# A nanobody against a bacterial EthD domain

A histidine stands out at this site on the target, a bacterial EthD domain-containing protein. It lies on a helix, and in the starting nanobody both acidic and aromatic side chains gather around it. Every structure and every statement about binding here is computed, and none is measured.

Target sequence: MIKRVSFLRRKEGMDREAFLAHWTGPHAAIVRQLPGLRGLRFGRVQSWTPEEAAWDGVGEVWFDSIEAAHEAFATEPYLAMLIADRKLFIGEAQSCFVEEQTVVPPPDGR

Starting nanobody: QVQLVESGGGLVQAEGSLRLSCLVSGDVDDEYVIGWYRQAPGKQREFVARIDSYDYPKYADSVRGRFTISKDNSKKTLYLQMGSLQPEDTAVYYCRLASGGSYWGQGTQVTVSS

Predicted starting complex, target first:
């Protein structure tokens, strides 16, 4: 199982709650349609160190494989939809793909 | 404004090699997909190869093992190294970028003679 982790910062001047609402609403609605999607989680950043480097949100998306993950984000019409939607609310983003190893299972099924 | 300019097309004999270049200018998002498509006379435009901002490539089955896609971020240039060329590879080759929109180059002609 492969997870894409994304750190997101809102556009300069954008209200933080407006950013979070868009991400969990319209943006998530596009992400839910990605082929091969196995899971989607949204983390609202509560604190960060150092404060001046703070991100607003952490997104997590699961796929069966690295190939499935890259294919999902490169497949039309979702590629075009995601690119256009990101411009509405994201000021900066950094992302990576990880293979997870569970050492202690999270509560309530993750 | 994003602009794409292809170069490197030409006439080559079967089993020969050619390298296409696509120069990208303008502001490009950190998240993108860039690649090559081709159109032979009387046919629809078809996917050849692509590479994303994570440097993860994909190839059409018809070119896998013969073509290699790569990019040089410092030169803002996408490459397609084409080897073992066959007459069926004859087409206009187009560069495409998906980054905040869909952008196409004007194409470069590749002609493979037998």
């Amino acid at each position: 199982m492969i997870k894409r982790v994304s750190f997101l910062r809102r556009k300069e001047g954008m209200d933080r709650e407006a950013f979070l609402a868009h991400w969990t609403g319209p943006h998530a609605a596009i992400v839910r349609q990605l082929p091969g999607l196995r899971g989607l989680r949204f983390g609202r950043v509560q604190s960060w160190t150092p404060e001046e480097a703070a991100w607003d949100g952490v997104g997590e998306v699961w796929f069966d494989s690295i190939e499935a993950a890259h294919e999902a984000f490169a497949t039309e019409p979702y590629l075009a939809m995601l690119i256009a939607d990101r411009k509405l609310f994201i000021g900066e983003a950094q992302s990576c793909f990880v293979e997870e190893q569970t050492v202690v299972p999270p509560p309530d099924g993750r | 404004q994003v602009q794409l300019v292809e170069s490197g097309g030409g006439l080559v004999q079967a089993e020969g090699s050619l390298r296409l270049s696509c120069l990208v200018s303008g502001d490009v998002d950190d998240e993108y997909v860039i690649g090559w498509y081709r159109q032979a006379p009387g046919k629809q435009r078809e996917f050849v190869a692509r590479i994303d901002s994570y440097d993860y490539p994909k190839y059409a089955d018809s070119v896998r093992g013969r073509f290699t896609i790569s990019k040089d971020n410092s030169k803002k240039t996408l490459y397609l190294q084409m080897g073992s060329l066959q007459p069926e590879d004859t087409a206009v080759y187009y560069c495409r970028l998906a980054s905040g929109g869909s952008y196409w180059g004007q194409g470069t002609q590749v002609t493979v003679s037998s």

Numbering is sequential along each chain and follows no antibody scheme. The histidine is target His70. Nanobody Asp52 hydrogen-bonds to it, while Tyr54 and Tyr56, also in CDR2, rest against it. Nanobody Arg50 and Lys58 form salt bridges with target Glu71. In CDR1, Glu31 pairs with target Arg4, and Val33 touches target Ala74 and Leu79. In CDR3, Arg96 pairs with target Glu76, and Ala98 meets target Leu79.

All mutations are in the nanobody. Each mutant is compared with the parent sequence, meaning the best design up to that point.

## CDR2 between helix and strand

Tyr54Ile is predicted to diminish binding sharply. The tyrosine spans target His70 and the strand residues Ser95 and Phe97, whereas the mutant cannot be placed on the target with confidence. A short, branched side chain may be a poor substitute for a flat ring here. The parent sequence is kept.

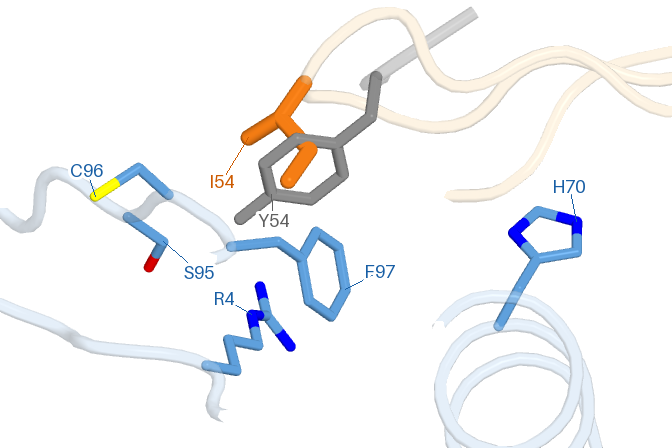
Tyr54Ile near target His70, Ser95 and Phe97, with the old side chain in gray, the new one in orange and target residues in blue. These views use one predicted model apiece and draw its polar contacts as dashes; the text goes by what most predictions agree on, which may be fewer bonds.

With Tyr54Asp, predicted affinity is about the same, and the mutation is not adopted. Aspartate keeps the His70 contact but no longer reaches Ser95 or Phe97. Elsewhere, nanobody Glu31 gains a salt bridge to target Arg86, while Arg50 leaves target Ala74 and Ala98 leaves target Leu79. A ring is apparently not essential, though the contacts do not establish why aspartate is tolerated and isoleucine is not.

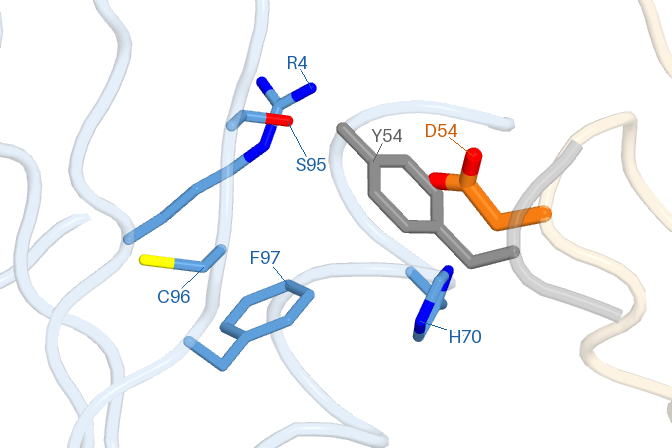
Tyr54Asp with target Arg4, His70, Ser95 and Phe97.

For Arg50Ser + Tyr54Leu + Gly100Lys, predicted affinity is much lower. No reliable binding mode emerges, and the mutant is dropped. The mutations remove the arginine that pairs with target Glu71, replace the ring beside His70, and put a positive charge near target Ile83 and Lys87. Any of these could contribute.

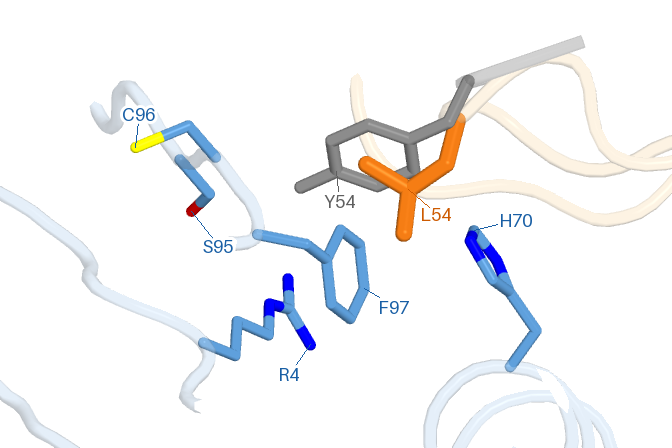
Tyr54Leu laid onto the parent's pose, near target His70, Ser95 and Phe97.

The predicted effect of Arg50Tyr + Ala98Gly + Gly101Pro is strongly negative. Tyrosine cannot supply the salt bridge to target Glu71, glycine lacks the methyl group that meets Leu79, and proline constrains a stretch of backbone that grazes Ile83. The modelled complex is too uncertain to show new contacts. This mutant and the previous one both lose Arg50, but neither isolates that loss. The starting design remains the parent sequence.

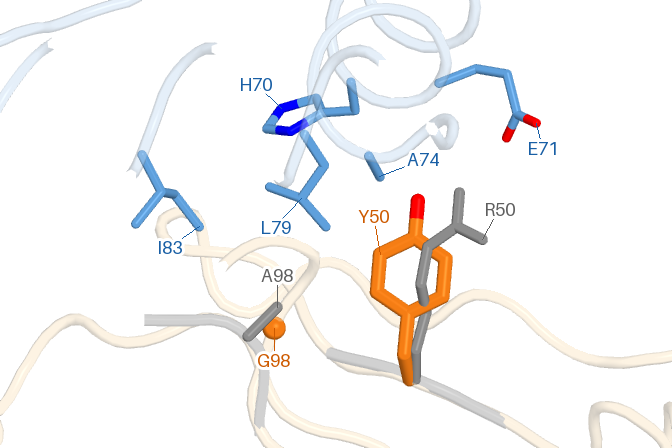
Arg50Tyr + Ala98Gly laid onto the parent's pose, near target Glu71, Ala74 and Leu79.

## CDR3 along the target's helices

Gly100Arg is predicted to boost binding. Glycine only brushes target Ile83 and Lys87, while arginine lies against both and against Ala84. Nanobody Asp29 also comes to touch Ile83, although the Arg50–Ala74, Lys58–Glu71 and Ala98–Leu79 packing contacts loosen. With a target lysine so close, the benefit more plausibly comes from arginine's long hydrocarbon stem covering the helix than from its charge. This mutant becomes the parent sequence.

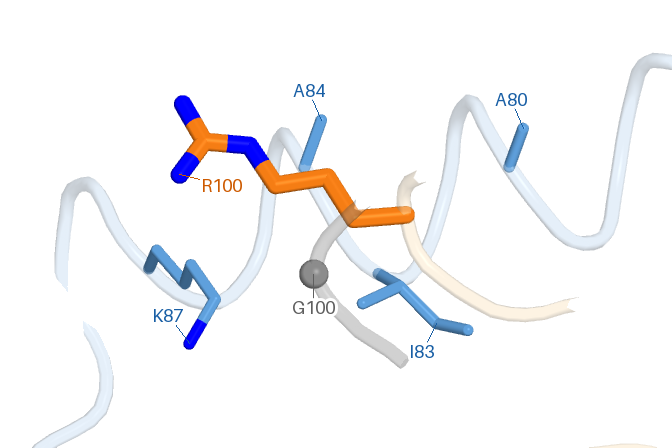
Gly100Arg with target Ala80, Ile83, Ala84 and Lys87.

Predicted affinity rises again with Ala98Arg, which is carried forward. In the current parent, alanine scarcely reaches target Glu76 and Leu79. Arginine forms a salt bridge with Glu76, donates a hydrogen bond to the backbone of Ala74 and rests on Leu79. Its charged tip and nonpolar stem seem well matched to a spot where an acidic loop residue adjoins a hydrophobic one.

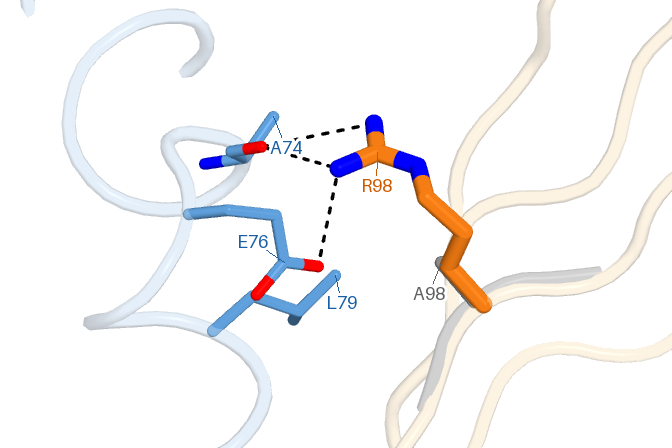
Ala98Arg with target Ala74, Glu76 and Leu79.

Ser99Gly leaves predicted affinity essentially unchanged and is not retained. Both residues make only glancing contact with target Leu79, Ala80 and Ile83, so the serine hydroxyl appears to contribute little.

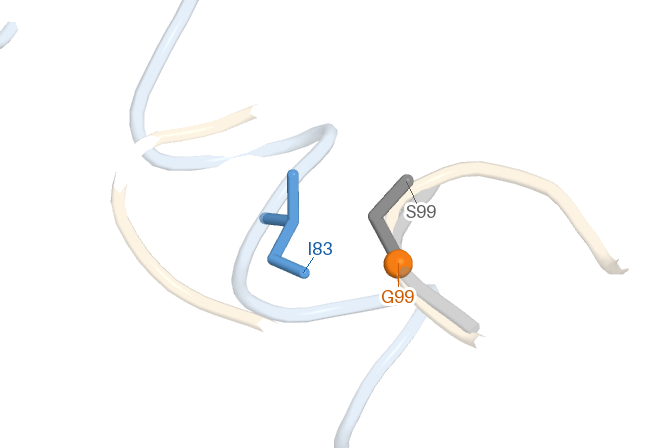
Ser99Gly with target Ile83.

## The CDR2 and CDR3 sides of the site

Predicted affinity falls steeply with Tyr56Asp. The tyrosine covers target Ile66, Glu67 and His70 and hydrogen-bonds to Glu67; the mutant has no dependable placement. Aspartate probably gives up that coverage while bringing a negative charge toward a glutamate. Tyr56 stays.

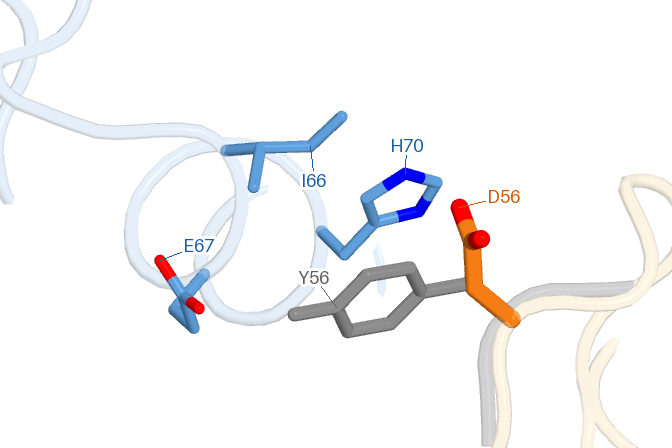
Tyr56Asp laid onto the parent's pose, near target Ile66, Glu67 and His70.

Ser99Leu has a negative predicted effect and is discarded. Despite its size, leucine engages target Leu79, Ala80 and Ile83 no more closely than serine does, and nanobody Glu31 loses contact with Ile83. Added bulk here may disturb neighboring residues without burying useful surface.

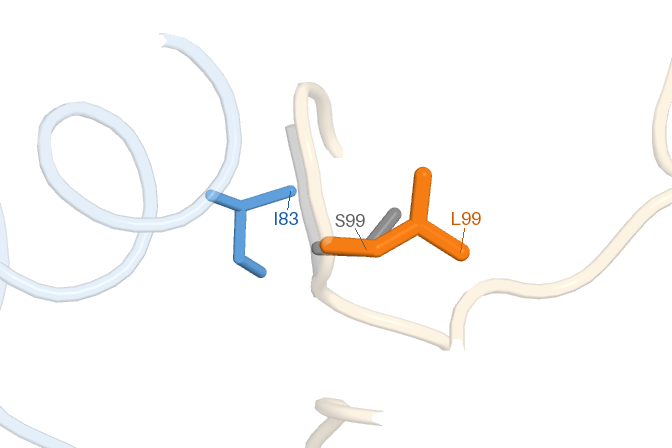
Ser99Leu with target Ile83.

Arg98Phe gives a far lower predicted affinity, so arginine remains. The ring touches target Glu76, Leu79 and Ala80, but can form neither the salt bridge nor the hydrogen bond to the Ala74 backbone. Nanobody Arg96 takes up a salt bridge with Glu76, while Val33 loses target Leu79 and Tyr54 loses target Ser95. Hydrophobic contact seems unable to replace arginine's polar interactions.

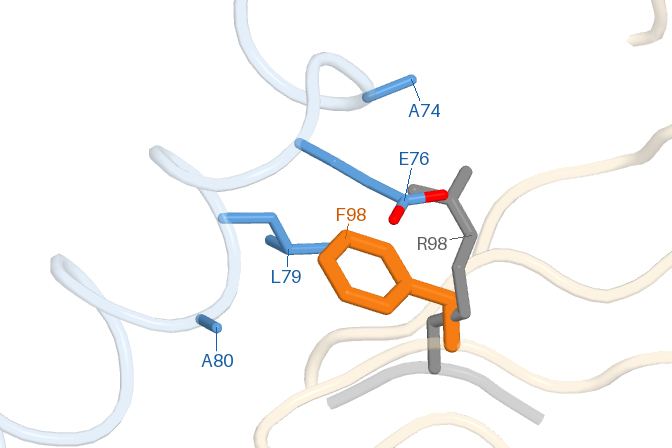
Arg98Phe with target Ala74, Glu76, Leu79 and Ala80.

## Around His70

With Tyr54Trp, predicted affinity is higher, and the mutant becomes the parent sequence. The tyrosine at this stage hydrogen-bonds to target Arg4 and touches His70, Ser95 and Phe97. Tryptophan keeps only the His70 and Phe97 contacts, so the contacts alone do not explain the gain. Its broader ring may fit better between these two aromatic residues.

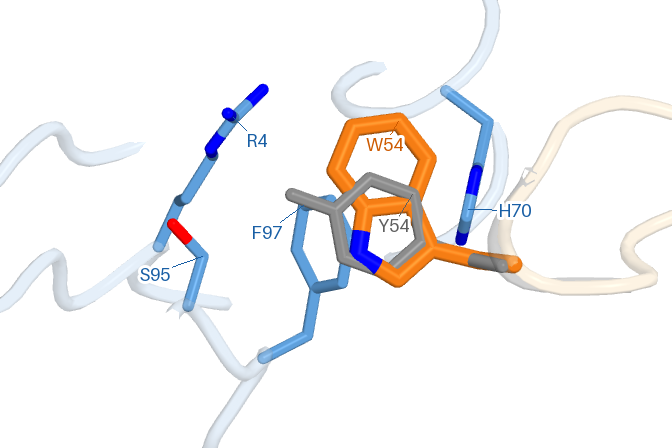
Tyr54Trp with target Arg4, His70, Ser95 and Phe97.

Asp52Phe is predicted to diminish binding greatly and is set aside. Phenylalanine trades the hydrogen bond to target His70 for packing against His70, Phe73 and Ala74. Nanobody Lys58 moves closer to target Glu71, but Glu31 loses its salt bridge to Arg4, Val33 leaves Ala74, and Trp54 leaves Phe97. The large ring seems to shift the surrounding interface as well as removing a polar anchor.

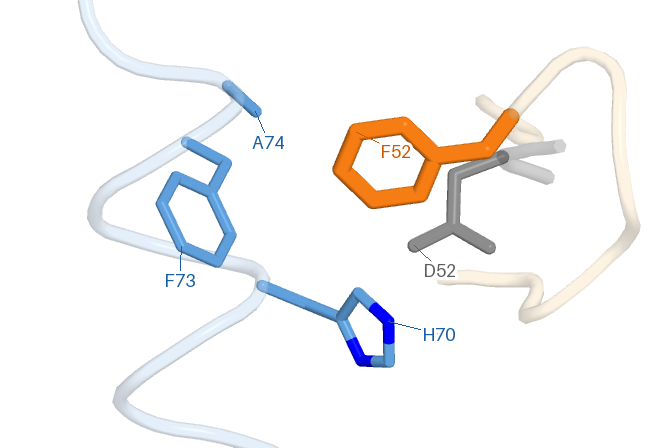
Asp52Phe with target His70, Phe73 and Ala74.

## CDR3 and other loop positions

Predicted affinity is lower for Arg98Met, which is not kept. Methionine is long and flexible like arginine, but it only touches target Glu76. The salt bridge, the Ala74 hydrogen bond and the Leu79 contact all disappear, suggesting that length without the charged tip is not enough.

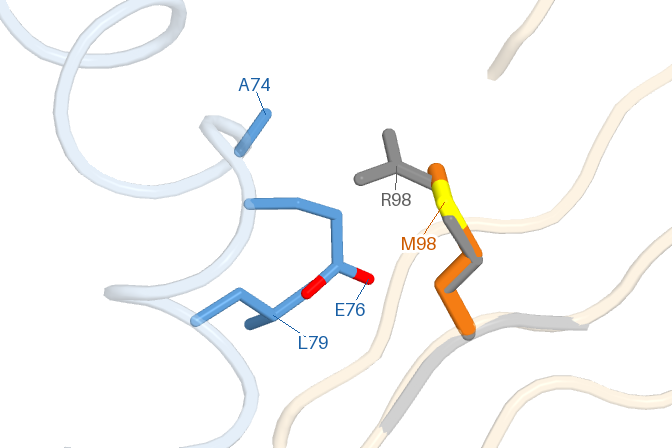
Arg98Met with target Ala74, Glu76 and Leu79.

The predicted effect of Ile34Leu is neutral. Neither side chain at this CDR1 position makes lasting contact with the target, and the swap is conservative. The parent sequence keeps Ile34.

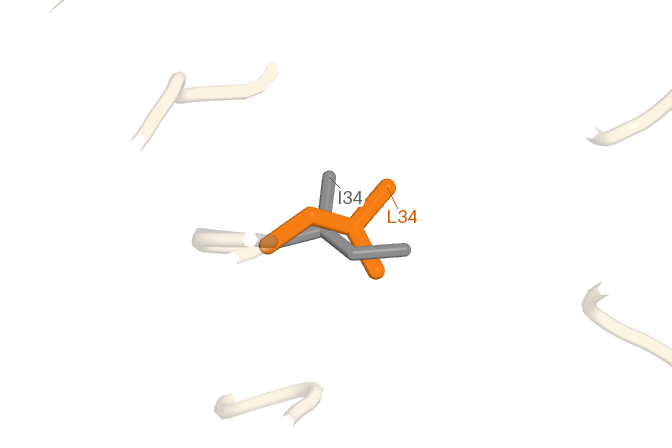
Ile34Leu, with no target residue close enough to be drawn.

Arg98Asp causes a large fall in predicted affinity and is rejected. Arginine's contacts with target Ala74, Glu76 and Leu79 give way to a negative charge close to Glu76. Attraction presumably turns into repulsion, in keeping with a preference for positive charge here.

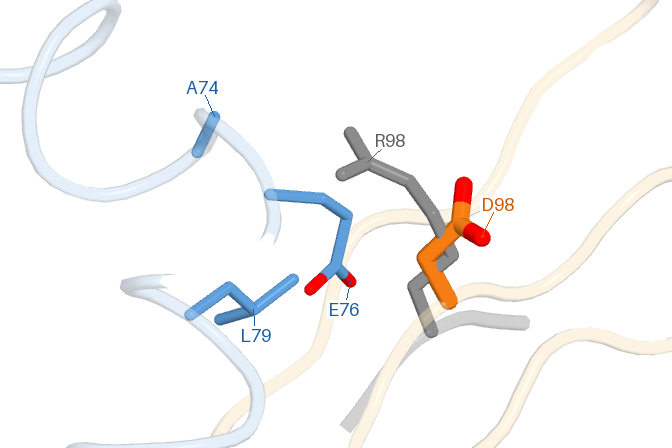
Arg98Asp with target Ala74, Glu76 and Leu79.

Ser53Asn + Ser99Gly + Arg100Leu is predicted to boost binding, and all three mutations are kept. Position 53 has no persistent target contact before or after, and position 99 still only skims Leu79, Ala80 and Ile83. Leu100 preserves the packing on target Ile83 and Ala84, gives up the Lys87 contact, and removes the positive charge beside that lysine. Nanobody Glu31 loses its salt bridge to target Arg86, and Arg98 sits less snugly against Glu76. Relief of repulsion is a plausible reason for the gain, and Ser99Gly alone is neutral in an earlier parent, but the credit cannot be assigned to one mutation.

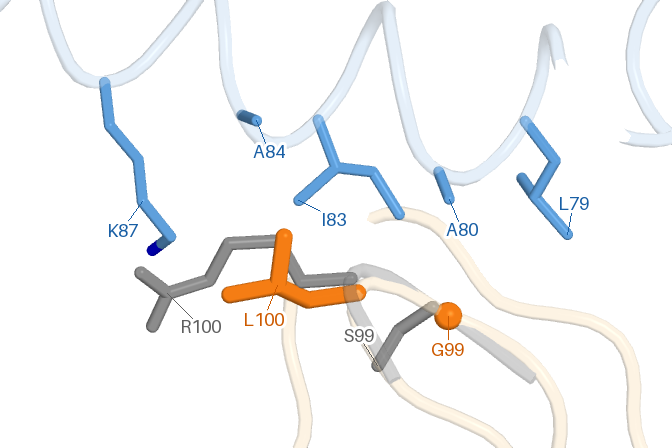
Arg100Leu + Ser99Gly with target Leu79, Ala80, Ile83, Ala84 and Lys87.

## The whole interface

That mutant is the best design overall. Relative to the start, it carries Ser53Asn + Tyr54Trp + Ala98Arg + Ser99Gly + Gly100Leu. Its predicted affinity is far higher, and its interface is modelled with confidence.

Final nanobody: QVQLVESGGGLVQAEGSLRLSCLVSGDVDDEYVIGWYRQAPGKQREFVARIDNWDYPKYADSVRGRFTISKDNSKKTLYLQMGSLQPEDTAVYYCRLRGLGSYWGQGTQVTVSS

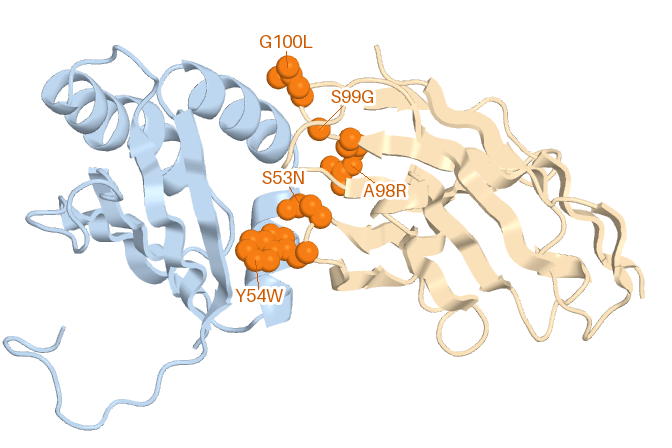
The final complex, with the target in pale blue, the nanobody in pale orange and side chains that differ from the start as orange spheres.

Around target His70, the predictions favor a small hydrogen-bonding residue, Asp52, flanked by aromatic rings. Tyr56 covers target Ile66 and Glu67. Tryptophan does best of the residues tried at 54, and in the final model it reaches from His70 to target Ser95, Cys96 and Phe97.

At the target's acidic residues, the predictions favor positive partners. The clearest case is Arg98, which engages Glu76, the Ala74 backbone and Leu79 together. Arg50 and Lys58 pair with target Glu71, though neither is tested alone. The untested CDR1 residues complete the modelled interface: Asp29 pairs with target Lys87, Glu31 pairs with Arg4, and Val33 rests on Ala74 and Leu79.

Over target Ile83 and Ala84, the predictions favor a side chain with hydrocarbon bulk at position 100, possibly best uncharged, next to a small residue at 99. They disfavor aspartate at 56 or 98, where it faces a target glutamate, as well as phenylalanine or methionine in place of Arg98, phenylalanine at 52, isoleucine at 54 and leucine at 99.